A glutamate on one helix of the target, a bacterial CopZ zinc binding domain-containing protein, was the most distinctive residue of the site, pairing with two basic side chains of the starting nanobody. Around it lay two phenylalanines, a second helical glutamate and two loops. All structures were predicted, and every change in binding came from a computational assessment of those interfaces, not from measurement.

Target sequence: MSQFKTCPACGKIWLLRENFLKDAELSLVGYNVNFKQLELGLFLFNHTCGTTLAIPAGQFFDMYRGTIPAERMTDTPYCERHCKFQEDLSRCPVPCECAFVREIIQIIRNYPRGQRDLAPQG

Starting nanobody: QVQLVESGGGLVQAGGSLRLSCAASGSIFDISKAGWYRQAPGKQRELVAAIFSSGITLYADSVKGRFTLSRDNAKNTVYLQMNSLKPEDTAVYYCNVRSDRTYWGQGTQVTVSS

Co-folded model of the target and the binder:
């Protein structure tokens, strides 16, 4: 049985990605970009137990539904440098290949949290 | 210098299928991403399908369920199977490989008539 994530500090287990995304004990606080391998960049989540969890961004890529431009605008004059700062969770308004990851950040930030699992009636 | 060569484009009626192929003329090491982009007239070149070295795949929402990306490592070739083609799929399709640098093919025209 594979787990989506286990907290190395407190041992809490999230079996499914949905369980992780719905959990109010977690907050997305950072994105550490890997410019060579975008899928290996890290989303950083603080957990209420006091630790920070790192999950490869590629584990969330299927959540994106938009277009992805072909050009990497990093280090051009048009780049607003959001990807240079780990705590910067802003959208990228430039038509850059990397910008879709920042749209995924918004999907995660807006994901419903604290939702109780409903028990079957009966 | 390694070159990417696309083939398989052409004219097809709506609802039809095409299979695009992309072959590298030599070895490319440490590939992080391979796939296909397309560009329609007056539009920006955009991703159609990609496979990352991790095995994660990504498809544009407009092609999900209709297009399938595959790779034949023995032939060093990437394929795009395009089914249920629509006029809005009309574009030049470009093979793309990313490693320490980015490689592009010259492009192959796909035209879908109504």
């Amino acid at each position: 049985m594979s787990q989506f994530k286990t907290c190395p500090a407190c041992g809490k287990i999230w079996l499914l990605r949905e369980n992780f995304l719905k959990d109010a004990e977690l907050s997305l606080v950072g994105y550490n970009v890997n410019f060579k391998q975008l899928e290996l960049g890290l989303f950083l989540f603080n957990h209420t137990c006091g630790t920070t969890l790192a999950i490869p961004a590629g584990q969330f890529f299927d959540m994106y539904r938009g277009t992805i431009p072909a050009e990497r605008m990093t280090d051009t004059p048009y780049c607003e440098r959001h990807c240079k700062f780990q705590e910067d969770l802003s959208r990228c308004p430039v038509p850059c290949e990397c910008a879709f990851v920042r749209e995924i950040i918004q999907i995660i930030r807006n994901y419903p949290r604290g939702q109780r699992d409903l028990a079957p009636q009966g | 210098q390694v070159q990417l060569v696309e083939s398989g484009g052409g004219l097809v009626q709506a609802g039809g299928s095409l299979r695009l192929s992309c072959a590298a003329s030599g070895s490319i090491f440490d590939i992080s991403k391979a796939g296909w982009y397309r560009q329609a007239p007056g539009k920006q070149r955009e991703l159609v399908a990609a496979i990352f070295s991790s095995g994660i795949t990504l498809y544009a929402d407009s092609v999900k369920g209709r297009f399938t990306l595959s790779r034949d490592n023995a032939k060093n070739t990437v394929y795009l199977q395009m089914n249920s083609l629509k006029p809005e799929d009309t574009a030049v399709y470009y093979c793309n490989v990313r490693s320490d640098r980015t490689y592009w093919g010259q492009g192959t025209q796909v035209t879908v008539s109504s």

Residues were numbered sequentially along each chain, not by an antibody scheme. At the start, binder K33 and R98 formed the salt bridges with target E97, CDR2 lay against target E39 and F61, and the framework met the target loop from R65 to A70. Each step added one mutation to the running best and was compared with it.

The first step, R98E, reversed a CDR3 charge that paired with target E97 but also sat near the like-charged target R72. The variant scored far below the starting design. No reliable binding pose emerged, suggesting that attraction to E97 mattered more than repulsion from R72.

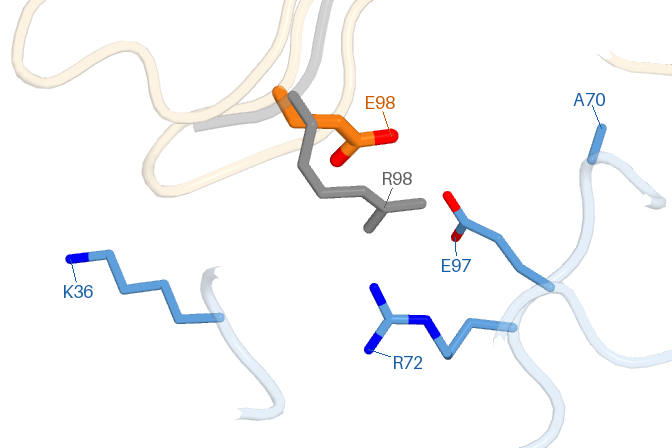
R98E is shown with target K36, A70, R72 and E97, with the old side chain gray, the new one orange and target residues blue. Here and below, any dashes link polar atoms that lie close in one sampled model; the text goes by what most predictions agree on, which may be fewer bonds.

K33R replaced the CDR1 lysine that formed the other salt bridge with target E97. It was expected to enhance affinity greatly and became the running best. The arginine kept the bridge, packed against E97 and hydrogen-bonded to the backbone of target A70, probably because its long, branched end could reach both partners. Binder Y37, L47 and S53 gained hydrogen bonds to target I68, T67 and E39, respectively, although the L47 backbone bond to I68 and binder R45 packing on A70 were lost.

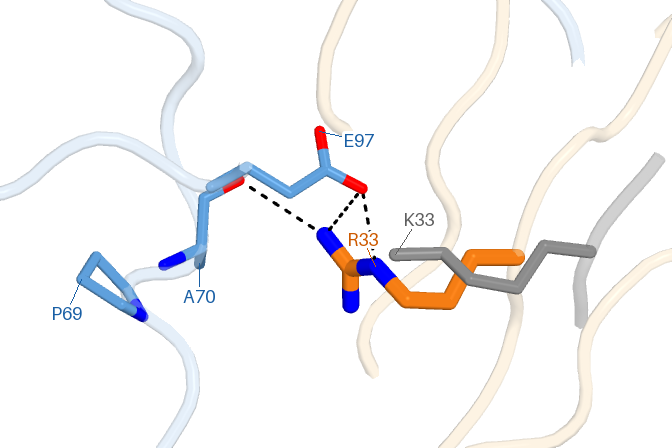
K33R is shown with target P69, A70 and E97.

In CDR3, N96D placed a charge on a residue that only grazed target A70. The mutation was predicted to destabilize the complex severely. The aspartate made no lasting contact, and the three hydrogen bonds just gained by binder Y37, L47 and S53 disappeared, while the L47 bond to target I68 returned. An unpaired negative charge at the interface may have been costly.

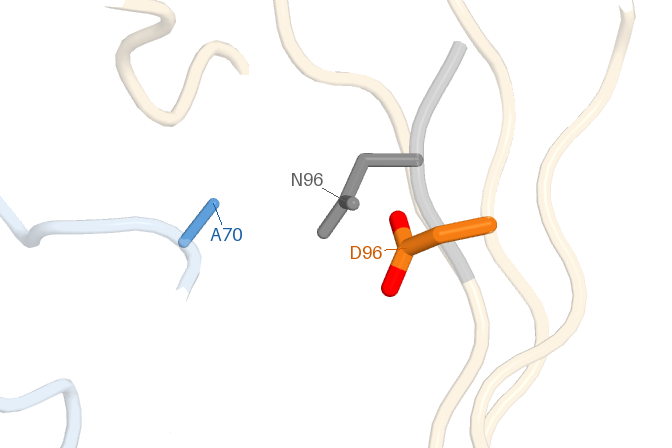
N96D is shown beside target A70.

L58A shortened a CDR2 leucine that rested against target F61, I68 and F100. The variant was expected to be a weaker binder. Alanine held none of these contacts and presumably left the hydrophobic patch partly uncovered.

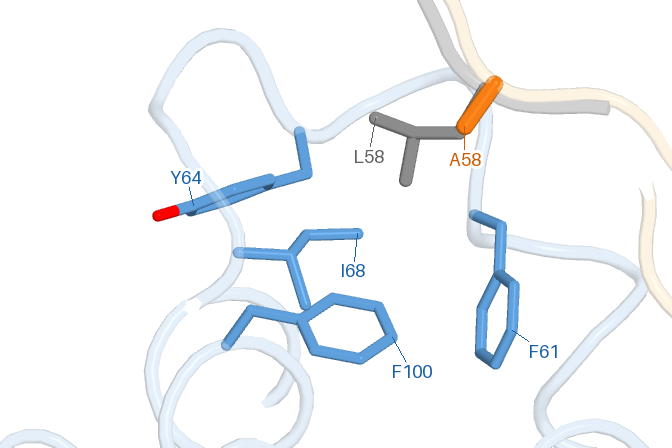
L58A is shown with target F61, Y64, I68 and F100.

R98L made the CDR3 residue between target E97 and R72 neutral and nonpolar. It scored far below the running best. As with glutamate, the model found no convincing pose, which implied that removing the repulsion from R72 could not compensate for losing the salt bridge.

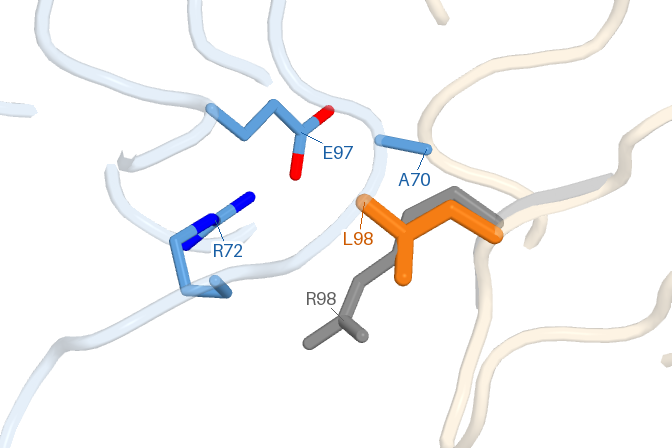
R98L, laid onto the earlier design's pose, is shown with target A70, R72 and E97.

The next step, S53M, altered a CDR2 serine that hydrogen-bonded to target Q37 and E39. It was predicted to stabilize the complex and was carried forward. Methionine gave up the side-chain hydrogen bonds but kept the backbone bond to E39 and packed against Q37. Covering the glutamine was apparently worth more than the hydroxyl's bonds, which water could readily replace.

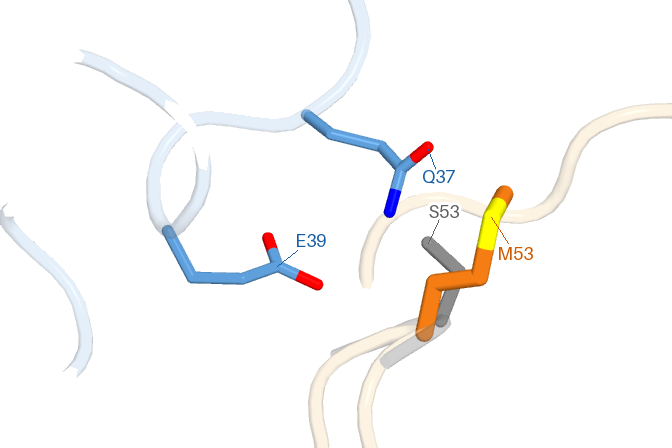
S53M is shown with target Q37 and E39.

T102V removed the hydroxyl from a CDR3 threonine that bonded to the backbone of target A70 and both bonded to and packed against target E71. Predicted affinity was essentially unchanged, and threonine was retained. The similarly shaped valine lay against both residues, so the hydrogen bonds seemed to add little net benefit.

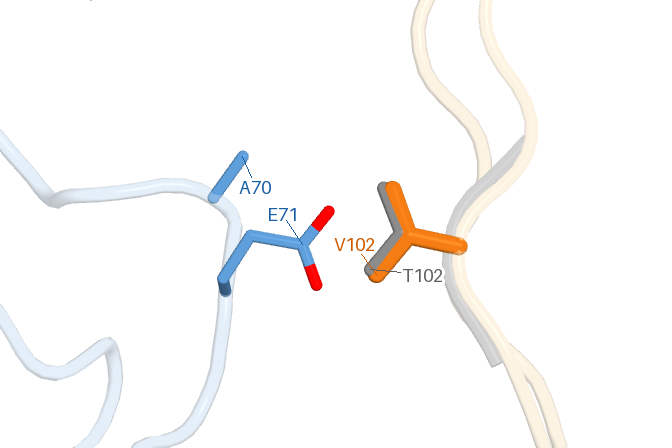
T102V is shown with target A70 and E71.

Binder S54, in CDR2, sat against target E39 and bonded to it through both backbone and side chain; S54H put an imidazole ring there. The mutation was expected to reduce affinity sharply. Histidine lost the E39 contacts and leaned on target L40, while binder M53 came away from target Q37. The ring was probably too large to preserve the close approach to E39.

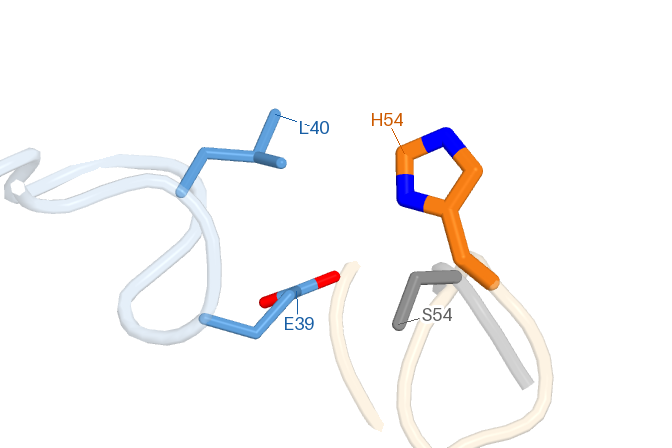
S54H is shown with target E39 and L40.

D30Q neutralized a CDR1 aspartate that touched target K36 and formed a salt bridge with it. The variant scored about level with the running best and was not adopted. Glutamine made no persistent contact, suggesting that this ion pair, perhaps exposed to solvent, contributed little.

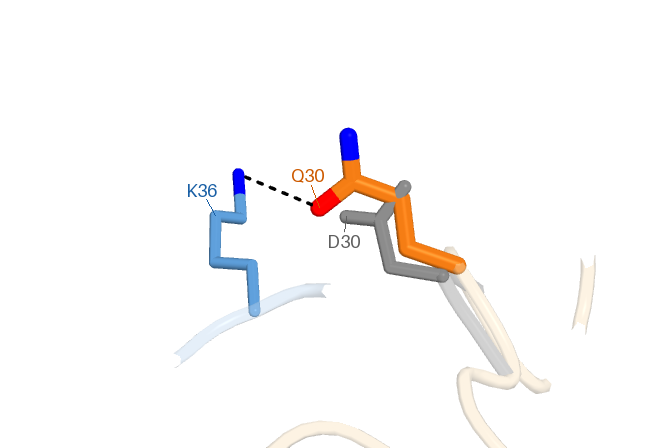
D30Q is shown beside target K36.

S54Y substituted tyrosine for the CDR2 serine bonded to target E39. The result was expected to be a much weaker binder. Tyrosine merely brushed target L40, and the nanobody shifted, breaking the hydrogen bonds from binder R33, Y37 and L47 to the target's T67–A70 stretch. Binder S32 and R45 found new contacts, but bulk at position 54 again appeared to disrupt the fit.

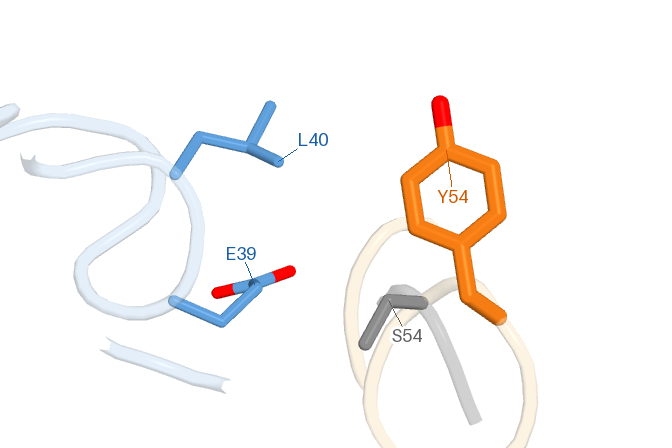
S54Y is shown with target E39 and L40.

R33K restored the original CDR1 lysine in place of the arginine linking target E97 to the backbone of target A70. This was predicted to destabilize the complex strongly. Lysine kept the salt bridge and packing at E97 but lacked the A70 bond, and binder L47 and F52 lost their packing on target T67 and F100. Positive charge alone therefore seemed insufficient.

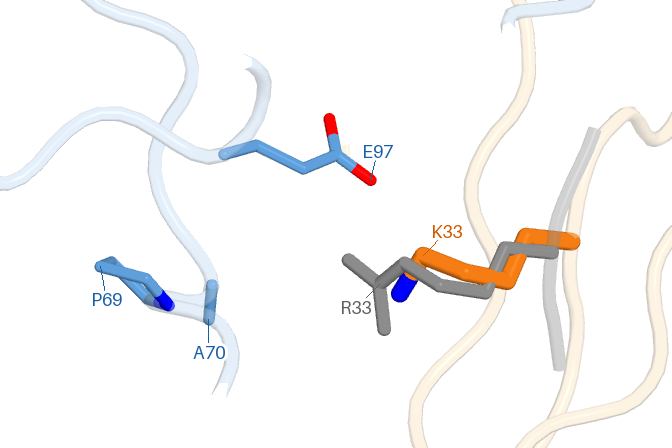
R33K is shown with target P69, A70 and E97.

L58Y enlarged the CDR2 leucine, which in the running best touched target F61. It scored far below that design. Tyrosine left F61 to rest on target Y64 and bond to the backbone of target G66, and binder L47 and F52 again separated from target T67 and F100. Together with L58A, this suggested a space suited to a medium-sized nonpolar side chain.

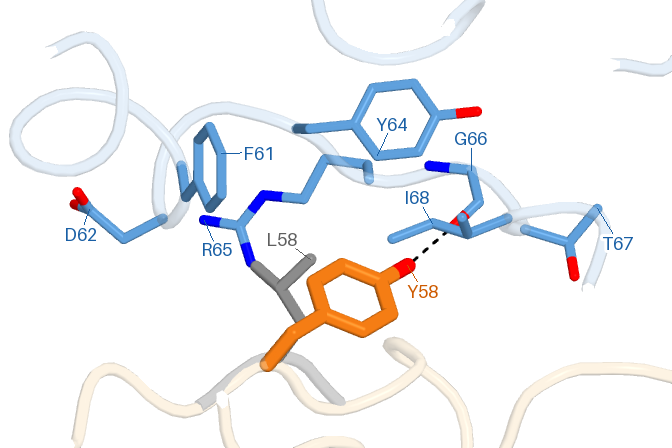
L58Y is shown with target F61, D62, Y64, R65, G66, T67 and I68.

F52K exchanged the CDR2 ring lying against target E39, F61 and F100 for a flexible, positive side chain. A large reduction in affinity was expected. No dependable pose was obtained; any attraction to E39 was probably outweighed by placing a charge against two phenylalanines.

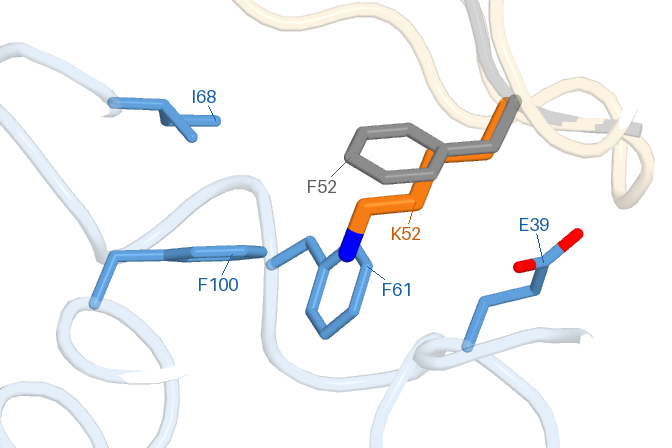
F52K, laid onto the earlier design's pose, is shown with target E39, F61, I68 and F100.

In CDR1, S32Y replaced a serine that by then made only glancing contact with target K36. The variant was expected to be a stronger binder and became the running best. Tyrosine packed against target K36 and Q37, and binder R98 gained a hydrogen bond to the K36 backbone. The ring likely covered the nonpolar stems of these two side chains, a surface that serine had left open.

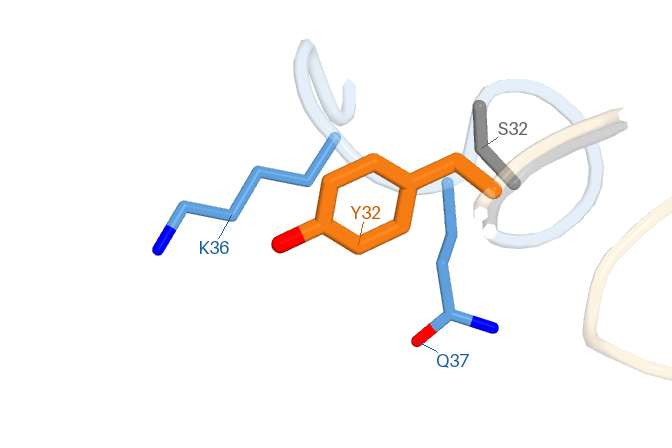
S32Y is shown with target K36 and Q37.

S54N made a smaller, polar change to the CDR2 serine bonded to target E39. It scored below the running best. Asparagine kept the backbone bond and packing but lost the side-chain bond, while binder R98 and W104 picked up contacts with target R72 and E71. The milder penalty than with either ring was consistent with a tight site that favored a small hydroxyl.

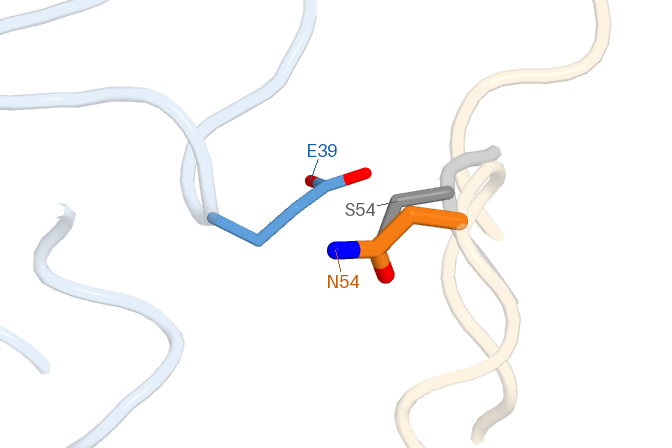
S54N is shown beside target E39.

R33H put histidine in place of the CDR1 arginine spanning target A70 and E97. The mutation was predicted to destabilize the complex markedly. Histidine touched and hydrogen-bonded to E97 but made neither the salt bridge nor the A70 bond, probably because it was shorter and mostly uncharged. Binder Y32 also lost target Q37, and binder L47 lost target T67.

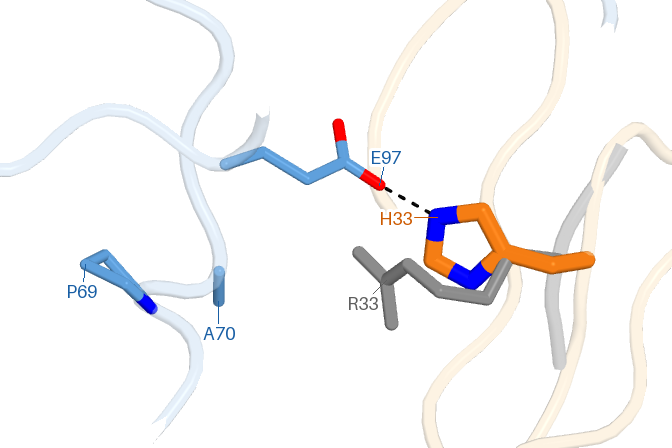
R33H is shown with target P69, A70 and E97.

Y32L swapped the CDR1 ring covering target K36 and Q37 for an aliphatic side chain. It was expected to reduce affinity. Leucine reached only K36, and binder R98 lost its bond to the K36 backbone and its packing on target E97. The breadth of the ring, beyond hydrophobicity alone, appeared to matter.

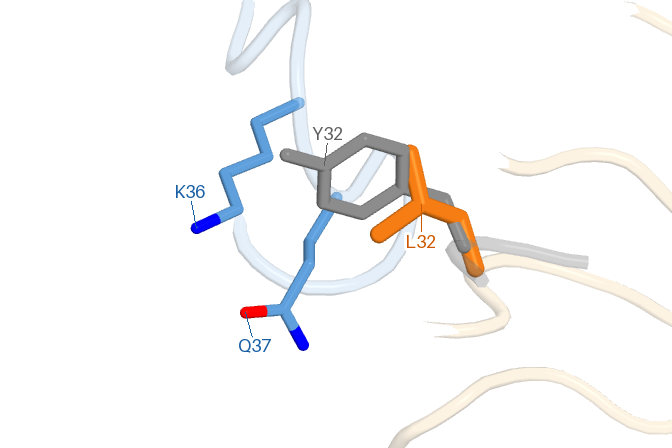
Y32L is shown with target K36 and Q37.

F52Y added a hydroxyl to the CDR2 phenylalanine seated against target E39, F61 and F100. The variant scored far below the running best. Tyrosine kept E39 and F61 but lost F100, and the pose moved: binder R33 and Y37 lost their bonds to the target backbone, while binder Y32 and R45 made new ones. Like F52K, this suggested that the pocket accommodated a polar tip poorly.

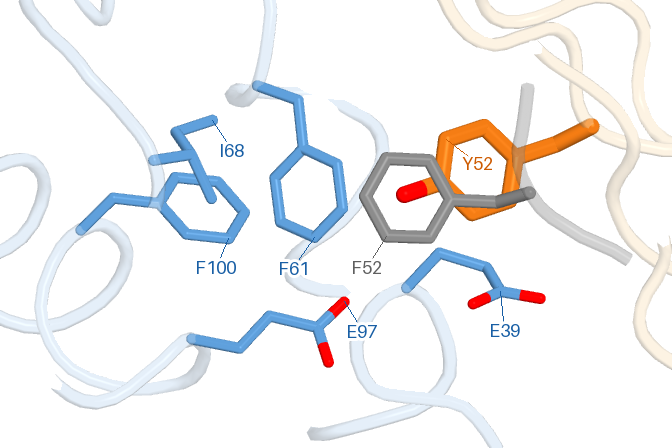
F52Y is shown with target E39, F61, I68, E97 and F100.

R33P introduced proline at the CDR1 position that engaged target E97 and A70. It was expected to be a far weaker binder. The model could not settle on a pose, plausibly because proline offered neither charge nor hydrogen-bond donors and also constrained the loop.

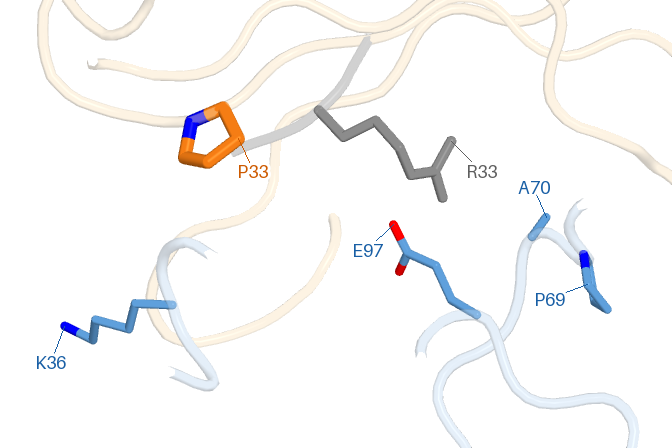
R33P is shown with target K36, P69, A70 and E97.

The best design overall carried S32Y/K33R/S53M. It scored far above the starting nanobody, and its interface was predicted with confidence.

Best design: QVQLVESGGGLVQAGGSLRLSCAASGSIFDIYRAGWYRQAPGKQRELVAAIFMSGITLYADSVKGRFTLSRDNAKNTVYLQMNSLKPEDTAVYYCNVRSDRTYWGQGTQVTVSS

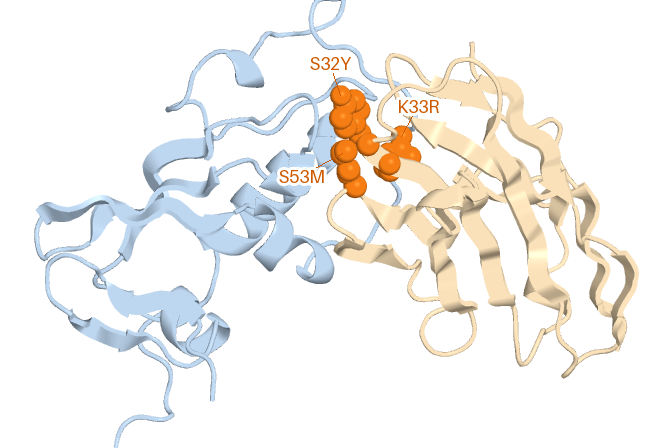
The whole complex is shown with the target pale blue, the binder pale orange and the side chains that differ from the start as orange spheres.

The predictions favored a binder that met target E97 with arginines at positions 33 and 98, the first also bonding to the backbone of target A70. The hydrophobic patch around target F61 and F100 was best served by phenylalanine at binder position 52 and leucine at 58, and target E39 by a small serine at 54. Target K36 and Q37 favored broad packing, supplied by tyrosine at 32 and methionine at 53. Framework residues Y37, L47 and D61 held the target's R65–A70 loop but were never varied, while positions 30 and 102 each tolerated the one mutation tried. The predictions argued against replacing either arginine, an acidic residue at 96, a charge or hydroxyl at 52, larger side chains at 54, and shrinking or enlarging the leucine at 58.